Scientist: The target is a ChlI/MoxR AAA lid domain-containing protein from the TACK group.

Target sequence: MKKYIVEIVNKIRSMKEIRIGPGPRASIWLYKGSRALAFIEGRGYVIPDDVKKIALLAIPHRFKLKPEVDIEPIEIVRKALEEVEVPKL

Starting binder: QSRALERLDQAEREVRRLLRRLGSGNRSLRNFLEAVRIIQDLVRDIEADLEDEDPEDRAEAVEQEAVLRHLPSAAVKRLRRLQAEADAASQ

A model of the two together, with the target as the first chain:
């Protein structure tokens, strides 16, 4: 699951729409938040859906888009989630 | 303080009460307490961002609000199960 988290953050950093990509705190929130969500759901393990939920919640405000881009930040996160390969459980 | 944080604060207080009753060494309750505190910090961070609202950010708020509603509800539901398990063990 750590590889999936890193790939999501790296994917966003690589997108042409991005002026300032997510910093190291974004990866920390994805890691800690997804584990916390799994525990709250009664699981001892993280699934990709946990990571996706936390990403949509926490990441849209962790990067800056180029001024000419007319796309909502959350759509950038959704696109990254669609393009990163979901790990098999 | 938001409704999401109020519910999470209540869950934290109840888990701490269960830990006192069952012993502070209960790993499942300690893990749940840690999870609640992480979610509290996340909710505080997001709600601070949402207070700096402009019209473009409001579309994002709809999906974030759905997740913010889910997290406290899941925590309360899990807490009820932990409370029931504790009550059964004391019989």
């Amino acid at each position: 699951m750590k590889k999936y988290i890193v790939e999501i953050v790296n994917k966003i950093r690589s997108m042409k729409e991005i002026r300032i990509g997510p910093g190291p705190r974004a990866s920390i929130w994805l890691y800690k938040g997804s584990r916390a969500l799994a525990f709250i759901e009664g699981r001892g393990y993280v699934i990709p859906d946990d990571v996706k939920k936390i990403a949509l919640l926490a990441i849209p405000h962790r990067f800056k888009l180029k001024p000419e881009v007319d796309i909502e930040p959350i759509e950038i996160v959704r696109k990254a989630l669609e393009e990163v390969e979901v790990p098999k459980l | 303080q938001s409704r999401a944080l109020e519910r999470l604060d209540q869950a934290e207080r109840e888990v701490r009460r269960l830990l006192r009753r069952l012993g502070s060494g209960n790993r499942s309750l300690r893990n749940f307490l840690e999870a609640v505190r992480i979610i509290q910090d996340l909710v505080r961070d997001i709600e601070a961002d949402l207070e700096d609202e402009d019209p473009e950010d409001r579309a994002e708020a709809v999906e974030q609000e759905a997740v913010l509603r889910h997290l406290p509800s899941a925590a309360v539901k899990r807490l009820r199960r932990l409370q029931a398990e504790a009550d059964a063990a004391s019989q």

Colleague: All structures and binding effects here are computed rather than measured, and may be mistaken.

Scientist: Can a binder with I to W at position 38 and D to E at 45 out-bind the starting design?

Colleague: No, it is predicted to fall far short, with no reliable pose. In the parent, I38 rests against target K32 and A36, and D45 pairs with target R62. Since E keeps the charge, I suspect the bulky W.

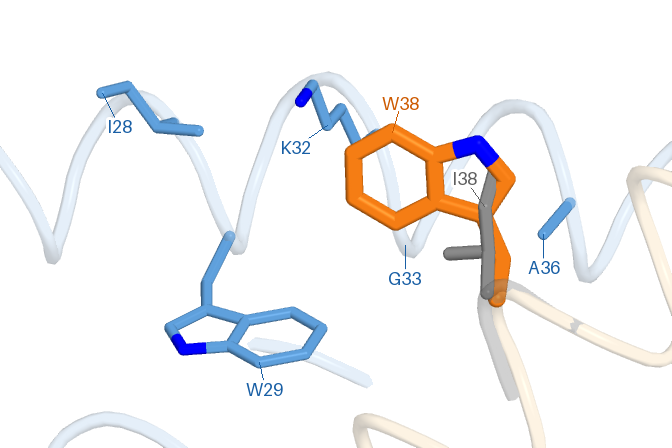
I to W at 38, overlaid on the parent's pose near target K32 and A36, with the old side chain gray, the new orange and target residues blue. These views use one predicted model apiece and draw its polar contacts as dashes; some don't hold up in repeat predictions, and the text doesn't count them.

Scientist: What do N to E at 31 and L to F at 42 do to affinity?

Colleague: They lower predicted affinity and leave the pose uncertain. The parent's N31 touches target F39, while L42 nestles among target W29, I54 and L57, where a rigid ring may fit poorly.

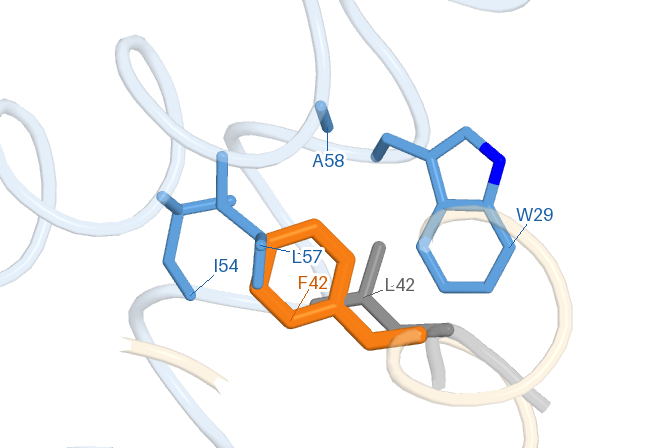
L to F at 42, overlaid on the parent's pose near target W29, I54 and L57.

Scientist: E to P at 56 with H to Y at 70 would impair recognition. True?

Colleague: Not true; modelled recognition stays steady, and we keep the parent. Y70 hydrogen-bonds to target E41 as H70 does, and loop position 56 has little contact to lose.

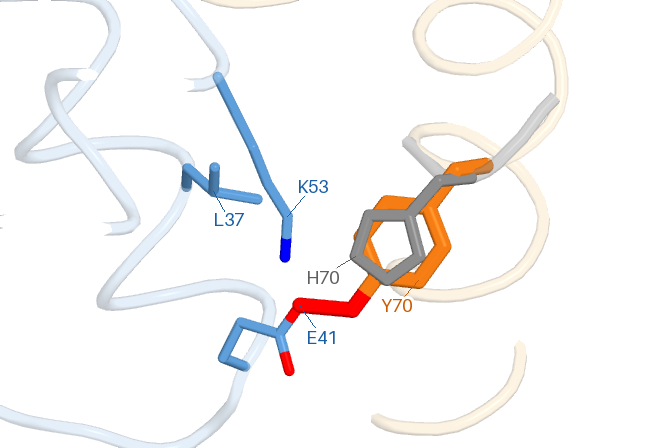
H to Y at 70, beside target L37, E41 and K53.

Scientist: True or false: I to Q at 46, E to A at 63 and V to L at 67 would outperform the parent.

Colleague: False, the candidate is expected to underperform badly. No dependable pose emerges. The parent's I46 and V67 cover target L57, and E63 forms a salt bridge with target R78. Losing hydrophobic cover or that charge pair could each matter.

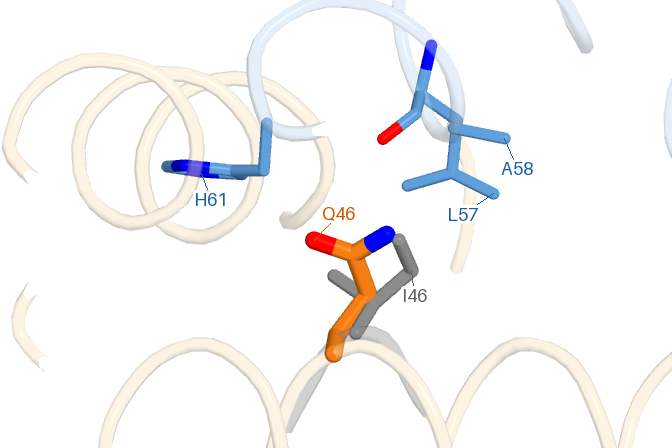
I to Q at 46, overlaid on the parent's pose near target L57, A58 and H61.

Scientist: If I introduce Q to I at 64 and A to Y at 74, does binding go down?

Colleague: Yes, predicted binding drops. Q64 hydrogen-bonds to the backbone of target L57, which isoleucine's side chain cannot do; it leans on target H61 instead. Y74 only grazes the target.

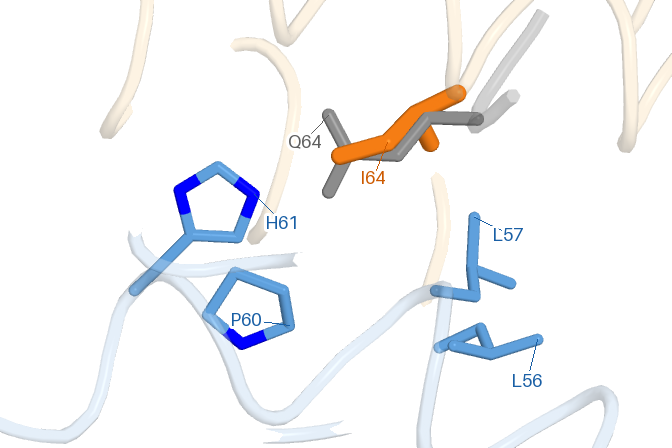
Q to I at 64, near target L57 and H61.

Scientist: Does Q to S at 64 with H to Y at 70 sacrifice binding strength?

Colleague: No, computed strength improves, making this the new parent. The binder shifts, S64 makes a backbone hydrogen bond with target H61, and Y70 lies against target K53 and L57. The earlier Y70 candidate only tied, which suggests the small serine or the pairing helps.

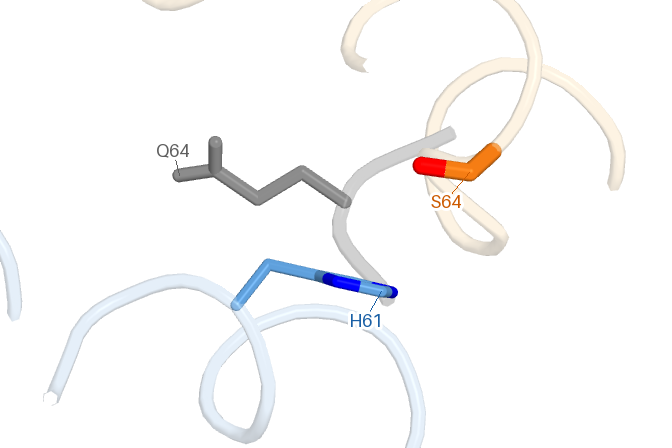
Q to S at 64 beside target H61, with the old binder overlaid on the new pose.

Scientist: Can E to L at 34, D to Q at 41 and A to V at 75 beat that parent?

Colleague: No, they fall short in the prediction. V75 reaches target I40, but position 34 leaves target F39, and neutralizing 41 removes a salt bridge to target K32. The pose moves too, so the cause is hard to assign.

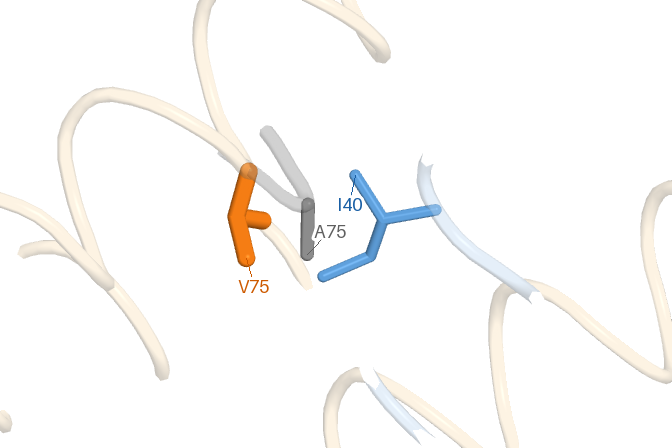
A to V at 75, beside target I40.

Scientist: How does affinity respond to A to G at 35, D to W at 45 and E to L at 60?

Colleague: It rises sharply in the model, and all three carry forward. Position 45 trades salt bridges with target R25 and K32 for broad ring contact with target R25, I28 and W29. G35 may let its helix settle closer, as binder N31 now reaches target G42. L60 makes no lasting contact. None can take sole credit.

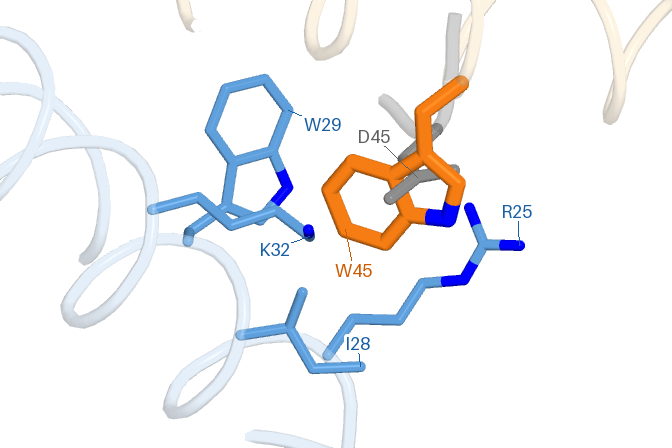
D to W at 45, among target R25, I28, W29 and K32.

Scientist: Suppose I say Q to R at 10 and I to V at 38 would impair recognition.

Colleague: True, predicted recognition suffers. Position 10 stays off the interface. I38 spans target R35, A36 and F39, whereas the shorter valine reaches only A36, which probably explains the loss.

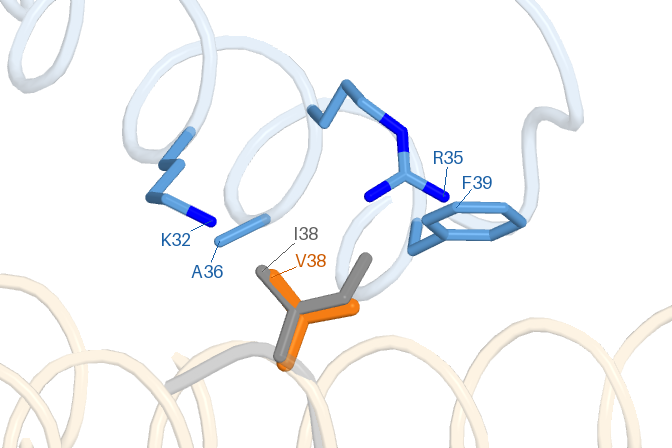
I to V at 38, near target R35, A36 and F39.

Scientist: Would S to Y at 28, L to M at 68 and Y to W at 70 outperform the parent?

Colleague: No, they are predicted to do far worse. Y28 gains contact with target E41 and G42, but position 68 lets go of target W29, and position 70 swaps target K53 for L37. Binder E65 also loses its polar bonds to the target, so larger rings may be disturbing the fit.

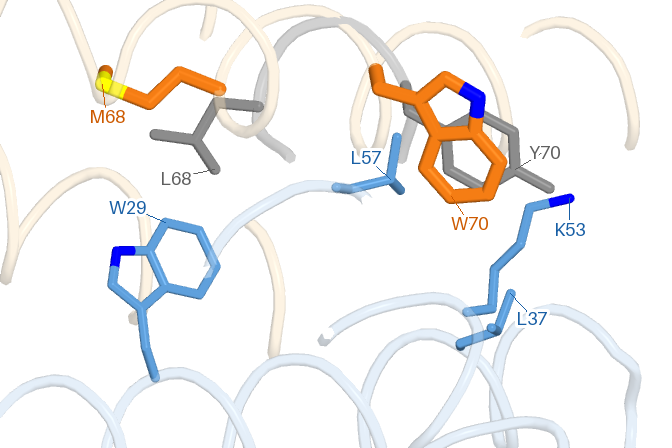
Y to W at 70 and L to M at 68, with target W29, L37, K53 and L57.

Scientist: With E to M at 34, Y to A at 70 and L to Y at 71, does binding go down?

Colleague: Yes, modelled binding drops steeply. M34 loses target F39, and A70 gives up target K53 and L57. Y71 spreads from target L37 onto A36 and I40, but the binder shifts, and the added contact apparently cannot compensate.

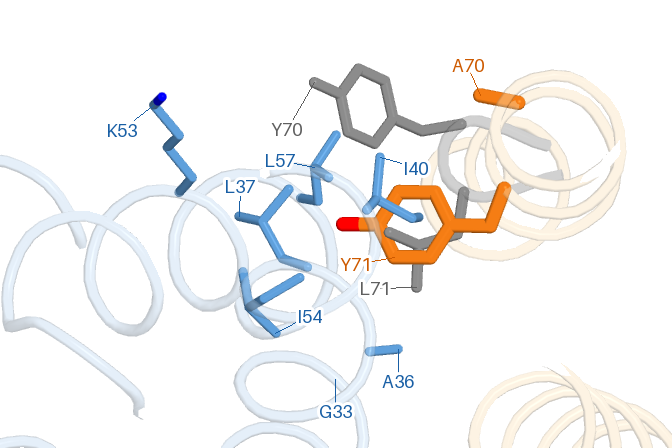
L to Y at 71 and Y to A at 70, near target L37, I40, K53 and L57.

Scientist: Do E to Q at 34 and E to V at 65 cost binding strength?

Colleague: Yes, predicted strength is sacrificed. Q34 still touches target F39, so 65 is the likelier cause. There, glutamate hydrogen-bonds to target H61 and pairs with target R62, while valine merely rests on H61.

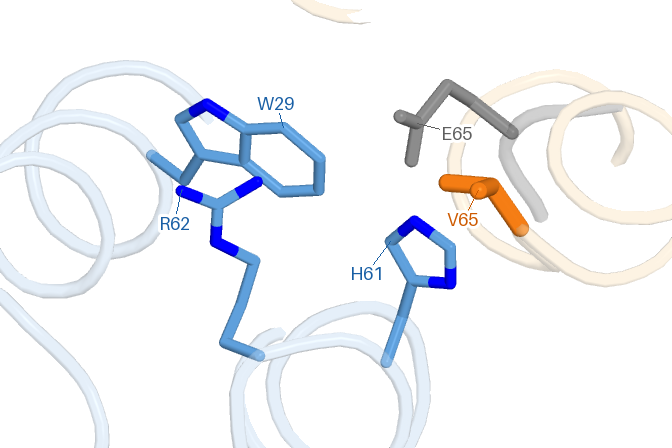
E to V at 65, near target W29, H61 and R62.

Scientist: Can W to E at 45 with A to P at 61 out-bind the parent?

Colleague: Yes, it is predicted to, and it becomes the parent. In a shifted pose, E45 bridges target R25 and R62 and hydrogen-bonds to target W29, while P61 gains contact with target I74. An acid suits those arginines, though proline may contribute. E45 also appeared in the first candidate, adding to my suspicion of W38 there.

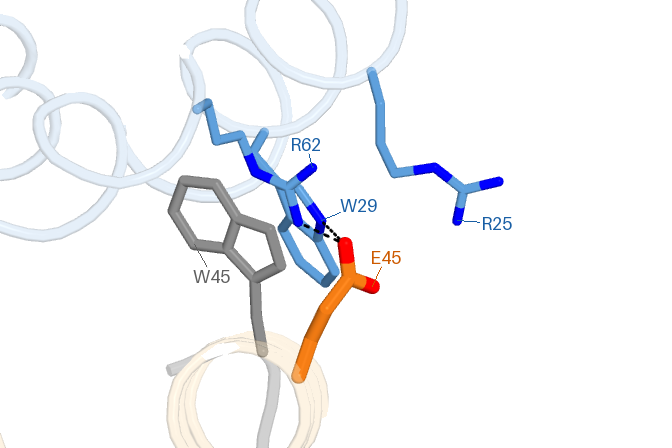
W to E at 45 among target R25, W29 and R62, with the old binder overlaid on the new pose.

Scientist: What happens to affinity with D to H at 49 and L to Q at 68?

Colleague: Computed affinity plunges. D49 bonds with target H61 and R62, and L68 covers target L57. Neither replacement holds a steady contact, so charge pairing and hydrophobic packing disappear together.

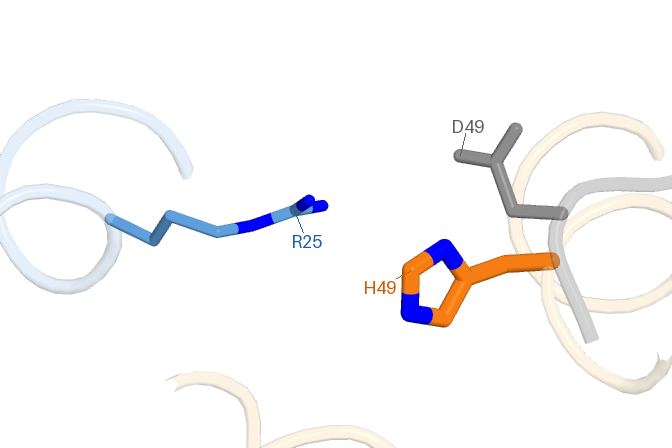
D to H at 49 with target R25, the old binder overlaid on the new pose.

Scientist: E to D at 45 with R to N at 78 would impair recognition. True?

Colleague: Not true; it is expected to hold steady, so the parent stays. D45 keeps the same partners as E45, suggesting that charge matters more than length here. N78 still touches target I40 and adds a hydrogen bond to its backbone.

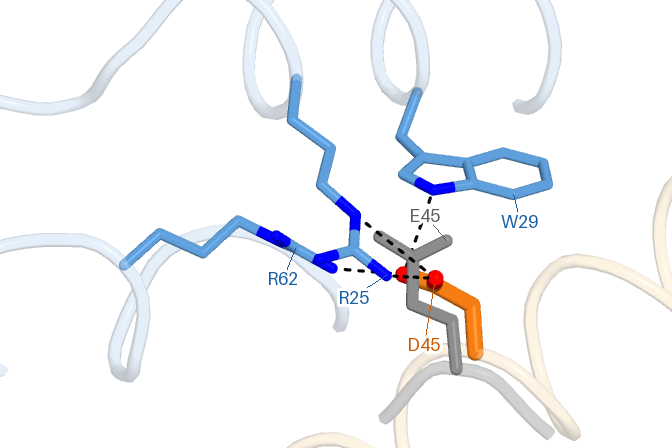
E to D at 45, among target R25, W29 and R62.

Scientist: True or false: A to S at 66, A to I at 74 and R to N at 78 would do better than the parent.

Colleague: False, predicted binding is much weaker. I74 on the binder meets target I40, but the pose shifts, separating binder L42 from target I54 and binder E45 from target R62. N78 was just tolerated, which points toward the alanine replacements or the combination.

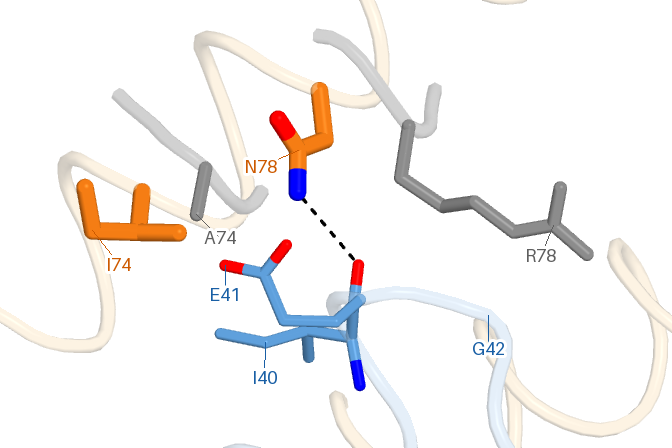
R to N at 78 and A to I at 74, near target I40, E41 and G42.

Scientist: If I introduce N to P at 31, G to V at 35 and D to L at 41, does binding go down?

Colleague: Yes, it collapses in the model, leaving no trustworthy pose. Proline could distort the helix and its contact with target F39, and valine may crowd target A36, F39 and I40. D41 only brushes target W29.

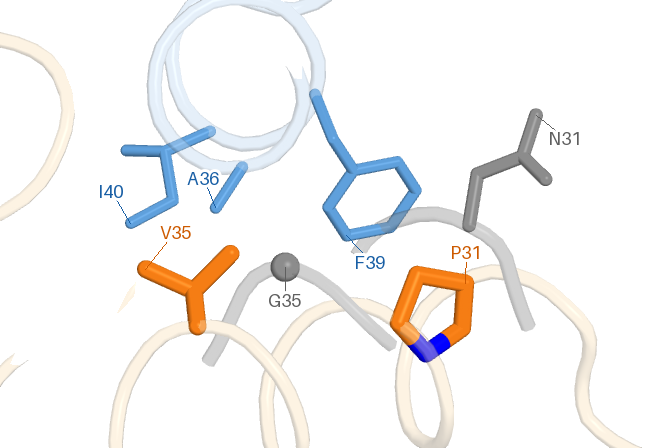
G to V at 35 and N to P at 31, overlaid on the parent's pose near target A36, F39 and I40.

Scientist: Which design is best overall?

Colleague: The one carrying G35, E45, L60, P61, S64 and Y70, predicted with a confident interface to bind far better than the start.

Final binder: QSRALERLDQAEREVRRLLRRLGSGNRSLRNFLEGVRIIQDLVREIEADLEDEDPEDRALPVESEAVLRYLPSAAVKRLRRLQAEADAASQ

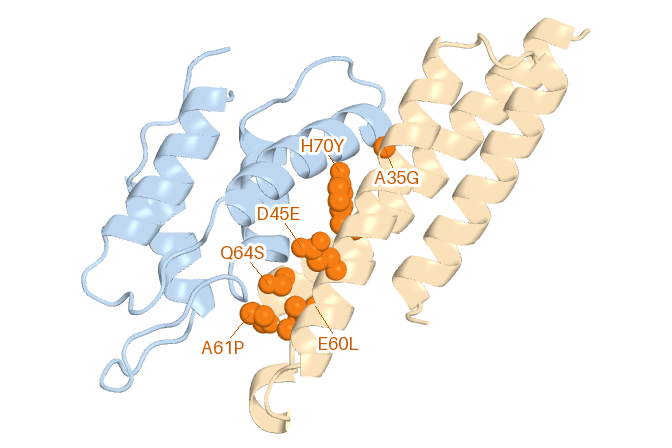
The final complex, with the target pale blue, the binder pale orange and side chains that differ from the start as orange spheres.

Scientist: So what does this target want from a binder?

Colleague: The predictions favor two helices presenting medium-sized hydrophobic side chains. Binder I38 and I39 cover target A36, L42 meets target W29 and I54, I46, V67 and L68 surround target L57, and L71 sits on target L37. Beside them, acids at binder 45 and 49 answer target R25 and R62, and one at 63 answers target R78.

The best design also has glycine at 35, serine at 64, proline at 61 and tyrosine at 70, against target E41 and K53. The predictions discourage large rings at 38, 42 and 71, shortening 38, enlarging 74, and making 46 or 68 polar. Since every candidate combines mutations, these preferences remain inferences.